Mutating a minibinder against a Streptomyces SMI1/KNR4 family protein

The target, an SMI1/KNR4 family protein from an unclassified Streptomyces: MSSISRLKLVLPPPTAGGDFIDGEEVWGPGDTERPHDYKSFVAIYGGGEIDEYVAVLKPPVPGSPYGDLSLDCDHFIPHEEQVDLAAKSPGGVAPRLILFASTASGDGVYWLACGEAEEWRVVVWRRQSAYGESRWIFFDGGMIDFILSVLEGDSEPFSMVGLGEGPHEFTSWRDL

The starting binder, 64 residues long: PIVRVEAFKTPRGGVRLELFAGDDNVAGPADLPADPSDDEIRAAAAELAAEYPEATDYVLERIF

A model of the two together, with the target as the first chain:
Amino acid sequence: MSSISRLKLVLPPPTAGGDFIDGEEVWGPGDTERPHDYKSFVAIYGGGEIDEYVAVLKPPVPGSPYGDLSLDCDHFIPHEEQVDLAAKSPGGVAPRLILFASTASGDGVYWLACGEAEEWRVVVWRRQSAYGESRWIFFDGGMIDFILSVLEGDSEPFSMVGLGEGPHEFTSWRDL
Amino acid sequence: PIVRVEAFKTPRGGVRLELFAGDDNVAGPADLPADPSDDEIRAAAAELAAEYPEATDYVLERIF
């Protein structure tokens, strides 16, 4: 069973489906390849919020007013945290980060954009972490596997303690 | 003591502020609607810091 099919079992998609995206360049400027699992998420769910907490970003879509993939919609990471990420990265060089989600607690969820888009891994930068613990939480998988891990209680990478056991709810920004 | 106001974006483009004394959240949250100006954020931080009378000063820490 594919990860997106598993996701639909624990997070019901909107009745009207996801967002319609016309053209590849709308995914972002320039070298704008994005993983297939993200494009599938947008097609099935659209941009919106999981449990009113995790916001998944999307290309500009008529009738969907929030969470646009925009150069001006950036999550700012302090310089010392960027240095820390580099120290934790292969070769001491921080990979390019591409923001795809954020939380109501101010956490950022990024792809580590190195190599082919289908191989990009996920990292969370937490606004709050326990004393002495890193704010960076790495996940060895793609976006849908990451979301499943969080919803199934296998990972609690955010400033807020867990989303609970469910049932989980997705709210499309088109439905607001 | 000098306290810390953290300001961060919320999913629908608003800004939330929380006041910390060390690791303790001691005031807030305060919420601003979507797309607040820098001056609005600074004013909200000052108001929040004023809610904690032990503070002698504060720093504003923006996560955006």
């Amino acid at each position: 069973m594919s990860s997106i099919s598993r996701l639909k079992l624990v997070l019901p998609p909107p009745t009207a489906g996801g967002d319609f995206i016309d053209g590849e360049e709308v995914w972002g400027p320039g070298d704008t390849e994005r993983p297939h699992d993200y494009k599938s998420f947008v097609a099935i769910y659209g941009g919106g919020e999981i449990d009113e907490y995790v916001a998944v970003l999307k290309p500009p879509v008529p009738g969907s007013p929030y969470g646009d993939l925009s150069l001006d919609c950036d999550h700012f990471i302090p310089h010392e945290e960027q240095v820390d990420l580099a120290a934790k990265s292969p070769g001491g060089v921080a990979p390019r980060l591409i923001l795809f989600a954020s939380t109501a607690s101010g956490d950022g969820v990024y792809w580590l954009a190195c190599g082919e888009a289908e191989e990009w891994r996920v990292v969370v930068w937490r606004r709050q972490s326990a004393y002495g613990e890193s704010r960076w939480i790495f996940f060895d998988g793609g976006m849908i596997d990451f979301i499943l891990s969080v919803l199934e209680g296998d990972s609690e990478p955010f400033s807020m303690v867990g989303l609970g056991e469910g049932p989980h709810e997705f709210t499309s920004w088109r439905d607001l | 003591p000098i306290v810390r106001v953290e300001a961060f974006k919320t999913p629908r483009g608003g800004v939330r502020l929380e006041l910390f004394a060390g690791d303790d959240n001691v005031a807030g949250p305060a919420d601003l609607p979507a797309d607040p100006s820098d001056d609005e954020i600074r004013a909200a931080a000052a108001e929040l810091a004023a809610e904690y009378p032990e503070a002698t000063d504060y720093v504003l820490e923006r996560i955006f």

The site spans target strand residues, including E49, A55, T103, G106 and W125, and loops bearing Y66, F76, A104, S105, R127 and Q128. All structures, and all verdicts on binding, are computed rather than measured. Each variant mutates the reference, meaning the best binder so far.

Is E6→S + F64→I at least as good as the starting reference? No, it is predicted to fall short. On the binder's first strand, E6 forms a salt bridge with target R127, which the short, neutral serine hardly reaches. At the binder's tail, both phenylalanine and isoleucine only graze target F76. The lost bridge is a plausible cause, but neither mutation is tested alone.

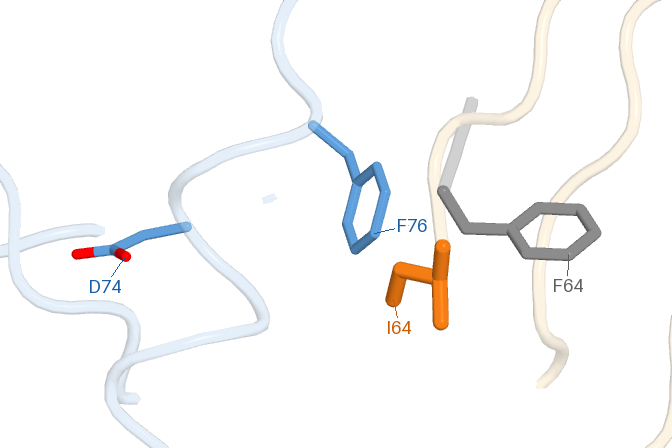
F64→I near target D74 and F76, with the old side chain gray, the new one orange and target residues blue. The close-ups each come from a single predicted structure, whose polar contacts are dashed; the text follows the consensus of the predictions, so the two can differ.

Would F8→W + F64→R compromise the binder's hold? Yes, the modelled hold loosens. On the first strand, tryptophan keeps F8's contacts with target S105, G106 and R127 and adds a hydrogen bond to the A104 backbone. The terminal arginine settles against target H75, L99 and D107. These added contacts leave the decline unexplained.

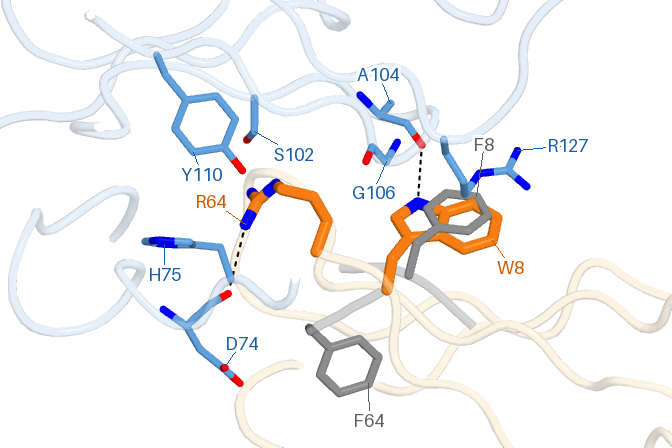
F8→W + F64→R, with target residues including H75, A104, G106 and R127.

Could I63→F give the binder a tighter hold? Yes, a tighter hold is predicted, and this variant becomes the reference. The loop isoleucine rests against target W125 and R127. Phenylalanine keeps both, reaches target P78 and gains a hydrogen bond between its backbone and that of target F76. The larger, flat ring probably fills this space better.

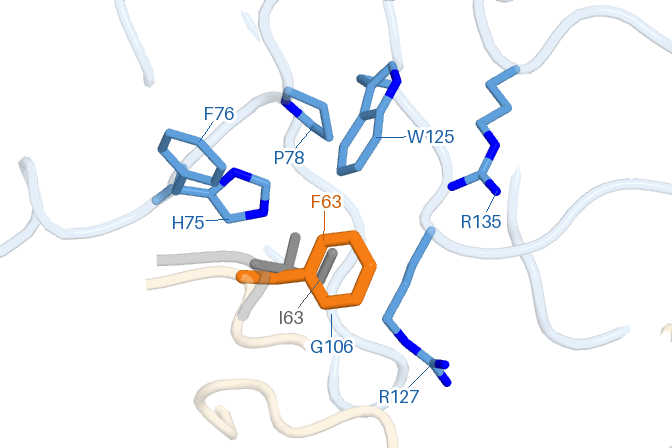
I63→F among target F76, P78, W125 and R127.

Does R12→K strengthen or weaken the complex? It greatly weakens the modelled complex. Binder R12, in a loop, forms a salt bridge with target E49 and lies against Y66 and L176. Lysine retains only the Y66 contact. Positive charge alone seems insufficient without arginine's reach and broad guanidinium group.

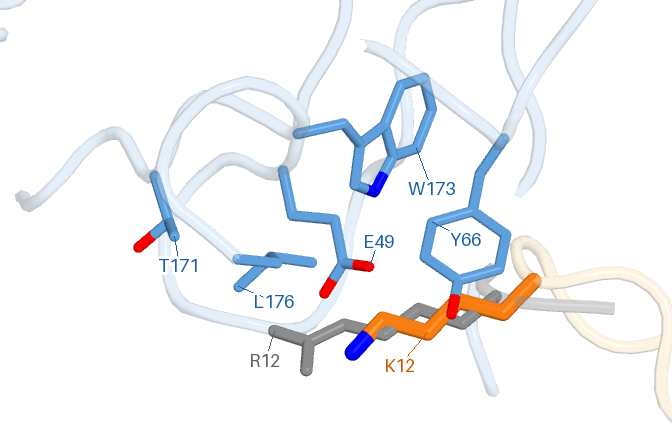
R12→K beside target E49, Y66 and L176.

Is binding enhanced by F20→L? Yes, predicted binding improves, and the mutation joins I63→F in the reference. Either side chain at this second-strand position touches target Q128. Elsewhere, binder R16 gains a hydrogen bond to the target A104 backbone and binder D23 gains bonds to target Q128 and Y131, while binder E6 loses one to Q128. The smaller leucine may let its neighbours settle closer.

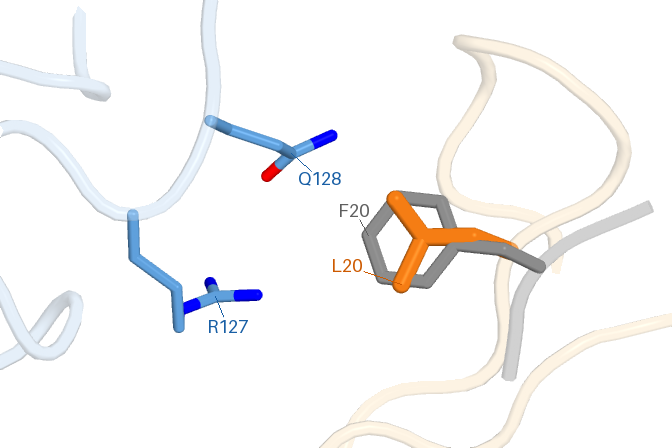
F20→L beside target R127 and Q128.

Does the F63→P variant gain or lose affinity? It is predicted to lose affinity. Proline touches target F76 but gives up the backbone hydrogen bond to it, along with packing against P78, W125 and R127. Binder L20 and D23 also lose interactions with target Q128. Proline lacks both an aromatic ring and a backbone NH, which may explain the loss.

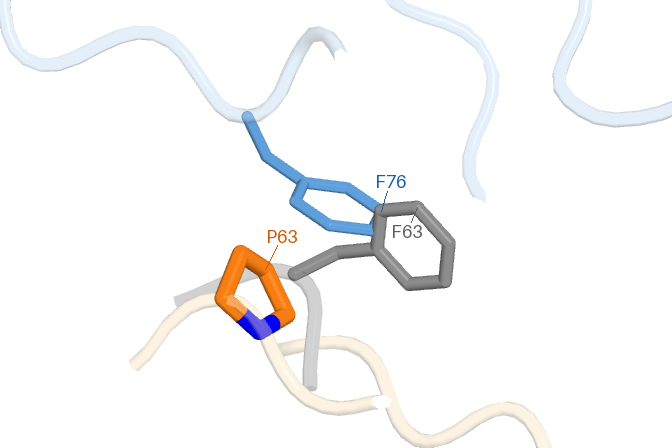
F63→P near target F76, with the old binder laid onto the new pose.

Does F8→Y + D23→K at least match the reference? No, it falls far short in the prediction. Tyrosine hydrogen-bonds to target R127 and trades S105 for W125. In a binder loop, lysine still touches target Y131 but loses aspartate's hydrogen bonds to Q128 and Y131. The binder shifts, breaking its R16 bond to target A104, and neither mutation can be blamed alone.

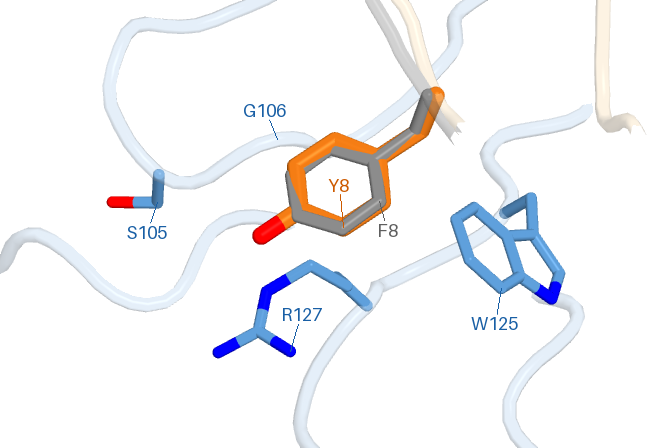
F8→Y near target S105, G106, W125 and R127, with the old binder laid onto the new pose.

Would F8→M + R16→Y compromise the hold? Yes, a weaker hold is expected. Methionine leaves target S105 and R127 for D107, G108 and W125, keeping G106. On the second strand, tyrosine takes up those vacated contacts but lacks arginine's bond to the target A104 backbone. The binder moves, and the new arrangement apparently fails to repay what is lost.

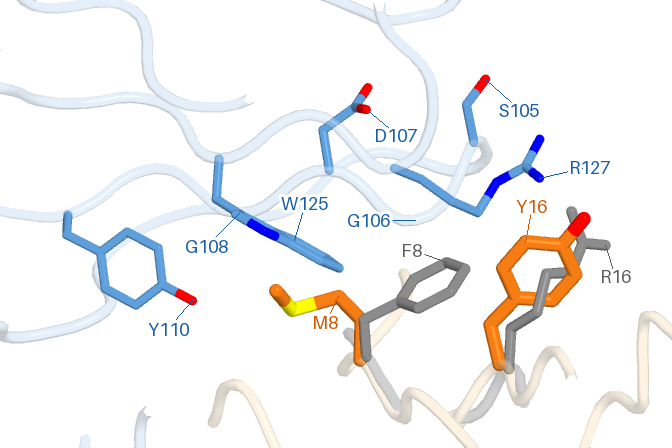
F8→M + R16→Y near target S105, G106, W125 and R127, with the old binder laid onto the new pose.

Could R12→I tighten the hold? No, the computed hold is looser. Isoleucine still meets target Y66 but cannot form a salt bridge with E49, the likely cost. Backbone hydrogen bonds from binder D23 and F63 also disappear.

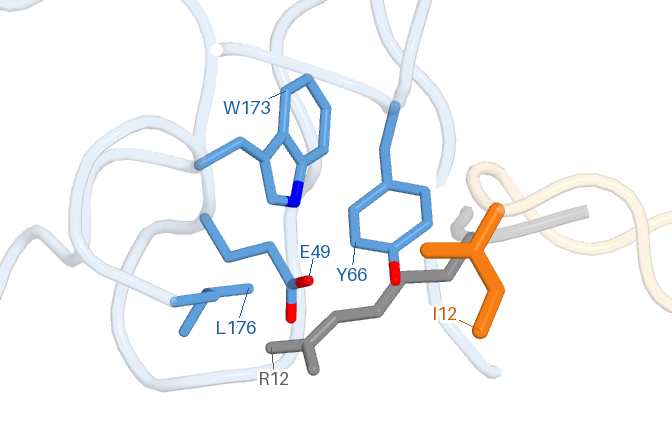
R12→I beside target E49, Y66, W173 and L176.

Does F8→Y + L20→H strengthen or weaken the complex? It is predicted to weaken it. Tyrosine keeps phenylalanine's packing partners, whereas histidine only brushes target R127 and Q128, losing leucine's fit against the latter. Binder R16 and D23 lose the hydrogen bonds that arrived with L20. This suggests position 20 matters, although the pairing prevents a firm conclusion.

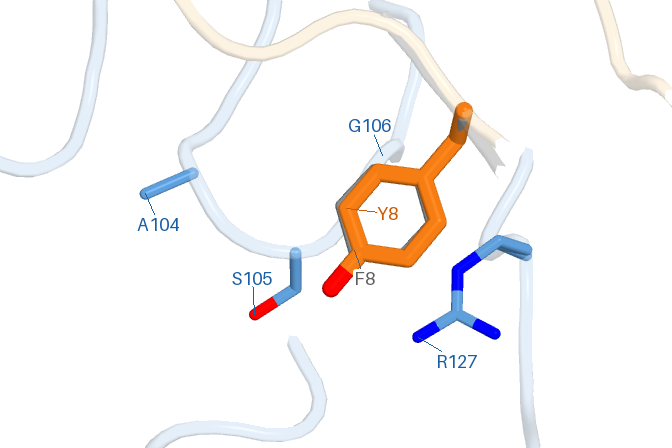
F8→Y beside target A104, S105, G106 and R127.

Is binding enhanced by R16→V? No, predicted binding is sharply diminished. Valine's short, nonpolar side chain cannot replace arginine's hydrogen bond to the target A104 backbone and finds no lasting contact. The binder shifts, and its L20 and D23 lose interactions too, so R16 may help fix its position.

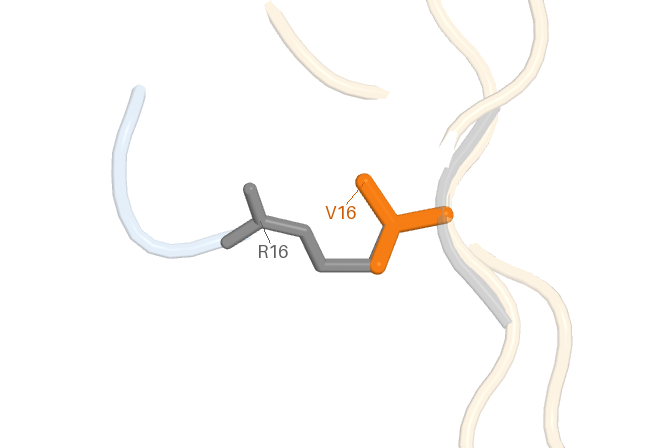
R16→V, with the old binder laid onto the new pose and no target residue close enough to draw.

Does E6→D + R62→L gain or lose affinity? It gains predicted affinity, and both mutations enter the reference. Aspartate preserves the salt bridge to target R127 and adds packing against it. On the fifth strand, leucine only skims target F76, as arginine does. Binder R12 regains target L176, while binder F63 loses its P78 contact and its backbone bond to F76. The shorter acid may fit R127 better, but its contribution is not isolated.

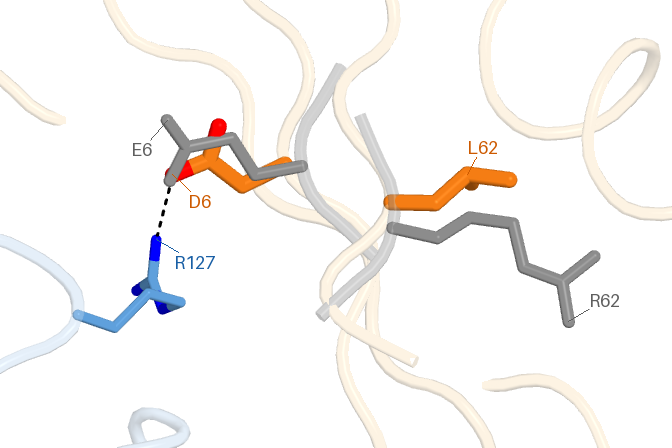
E6→D + R62→L with target R127.

Is F63→Y at least as good as the reference? Yes, it roughly matches it in the prediction, though the reference keeps F63. Tyrosine retains target W125 and R127, exchanges F76 for P78 and hydrogen-bonds to R135. The shared aromatic ring seems to matter more than the added hydroxyl.

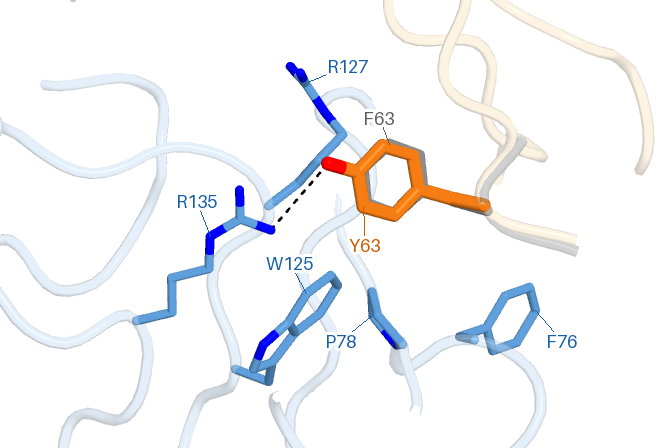
F63→Y among target F76, P78, W125, R127 and R135.

Would E18→Q compromise the hold? Probably not: the modelled hold stays similar, and the reference is unchanged. On the second strand, glutamine gives up the salt bridge to target R127 and scarcely contacts it. Binder D6 also pairs with that arginine, perhaps making a second acid dispensable.

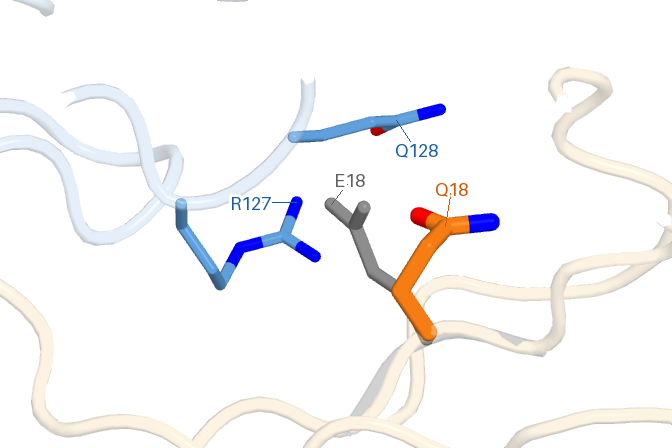
E18→Q beside target R127 and Q128.

Could P11→K give a tighter hold? No, a far looser one is predicted. The loop proline nestles against target A55, T103 and A104. With lysine, the binder cannot be placed reliably, so its new contacts are unknown. A long, charged chain may suit this patch poorly, or the loop may need proline's rigidity.

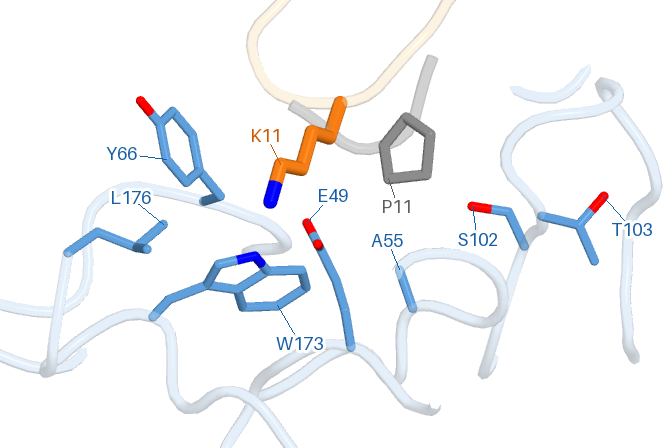
P11→K laid onto the earlier design's pose, near target E49, A55 and T103.

Does F8→E strengthen or weaken the complex? It is predicted to weaken it severely, and no trustworthy binding arrangement emerges. Phenylalanine covers target S105, G106 and R127. Glutamate could in principle pair with that arginine, but it probably cannot replace a broad ring lying over small residues, and burying its charge would be costly.

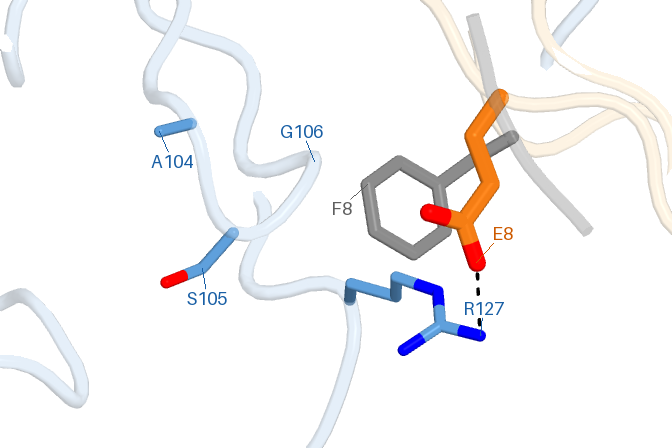
F8→E with target A104, S105, G106 and R127.

Is binding enhanced by E18→L? No, computed binding is essentially unaltered, and E18 stays. Leucine loses the salt bridge and makes only glancing contact with target R127, while binder R12 slips off target L176. As with glutamine, the result suggests this bridge contributes little.

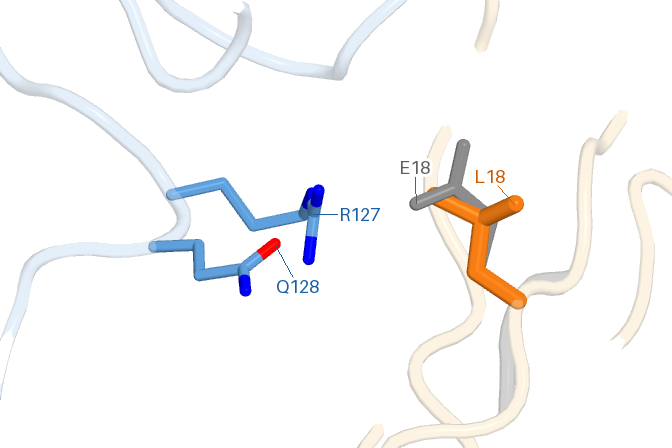
E18→L beside target R127 and Q128.

Does R12→L + L20→T gain or lose affinity? It loses a great deal of predicted affinity. Leucine at position 12 lies against target Y66 and W173 but forfeits the E49 bridge and L176 contact. Threonine hardly reaches target Q128, which L20 rests against. The missing bridge fits the earlier R12 variants, though threonine may add to the damage.

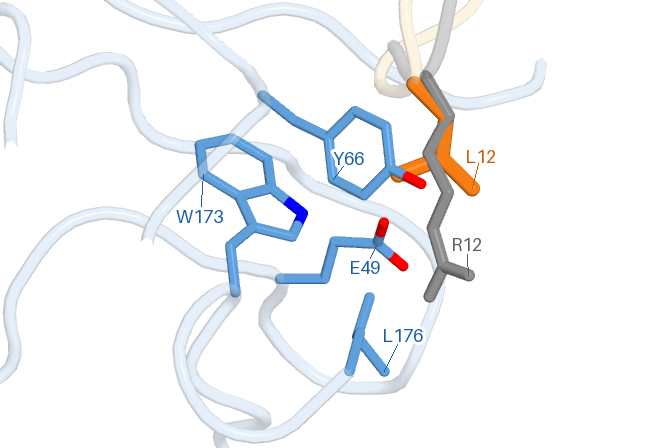
R12→L beside target E49, Y66, W173 and L176.

Does R12→V clear the bar set by the reference? No, it is predicted to fall far short. Valine keeps target Y66 but loses E49 and L176, and neighbouring binder P11 loses contact with target T103. Nonpolar packing again appears unable to replace the salt bridge.

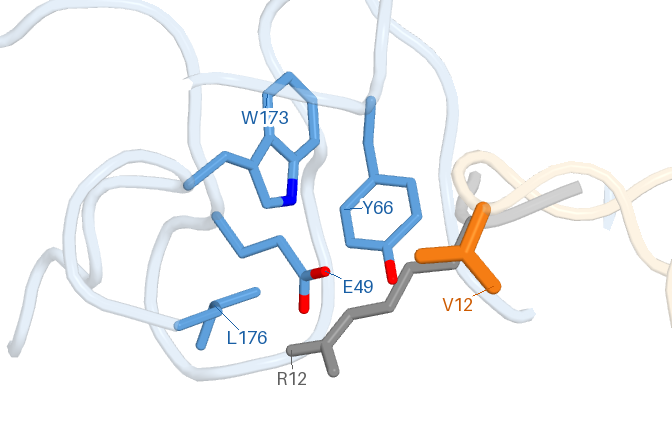
R12→V beside target E49, Y66, W173 and L176.

The best design overall carries E6→D + F20→L + R62→L + I63→F. It is predicted to bind far better than the starting binder, and its interface is modelled with confidence.

Its sequence: PIVRVDAFKTPRGGVRLELLAGDDNVAGPADLPADPSDDEIRAAAAELAAEYPEATDYVLELFF

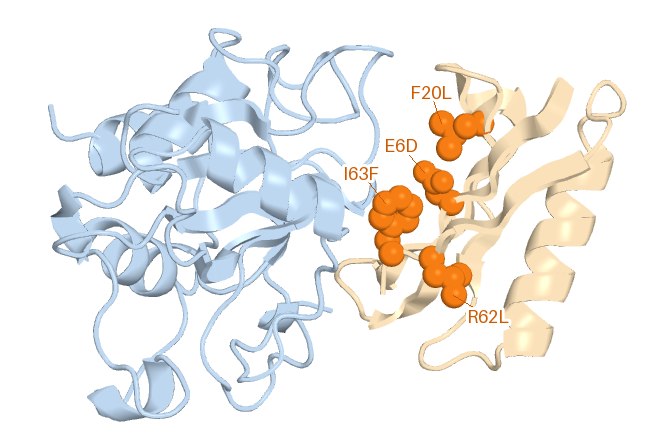
The final complex, with the target pale blue, the binder pale orange and side chains that differ from the start as orange spheres.

Against this target, the predictions favor a binder loop with proline at 11, set against target A55, T103 and A104, and arginine at 12, bridging to target E49. They also favor phenylalanine at 8, over target S105, G106 and R127, and arginine at 16, bonding to the target A104 backbone. Position 63 does best with an aromatic ring, either phenylalanine or tyrosine, against target W125 and R127, and position 20 with leucine against target Q128. Aspartates at 6, facing target R127, and 23, facing target Q128 and Y131, look useful, though the evidence for them and for L62 comes from paired mutations. Position 18 tolerates glutamine or leucine.

The predictions argue against lysine or aliphatic residues at binder position 12, lysine at 11, glutamate at 8, valine at 16 and proline at 63. They also caution against trusting extra contacts, since a variant can gain hydrogen bonds or packing and still fare worse.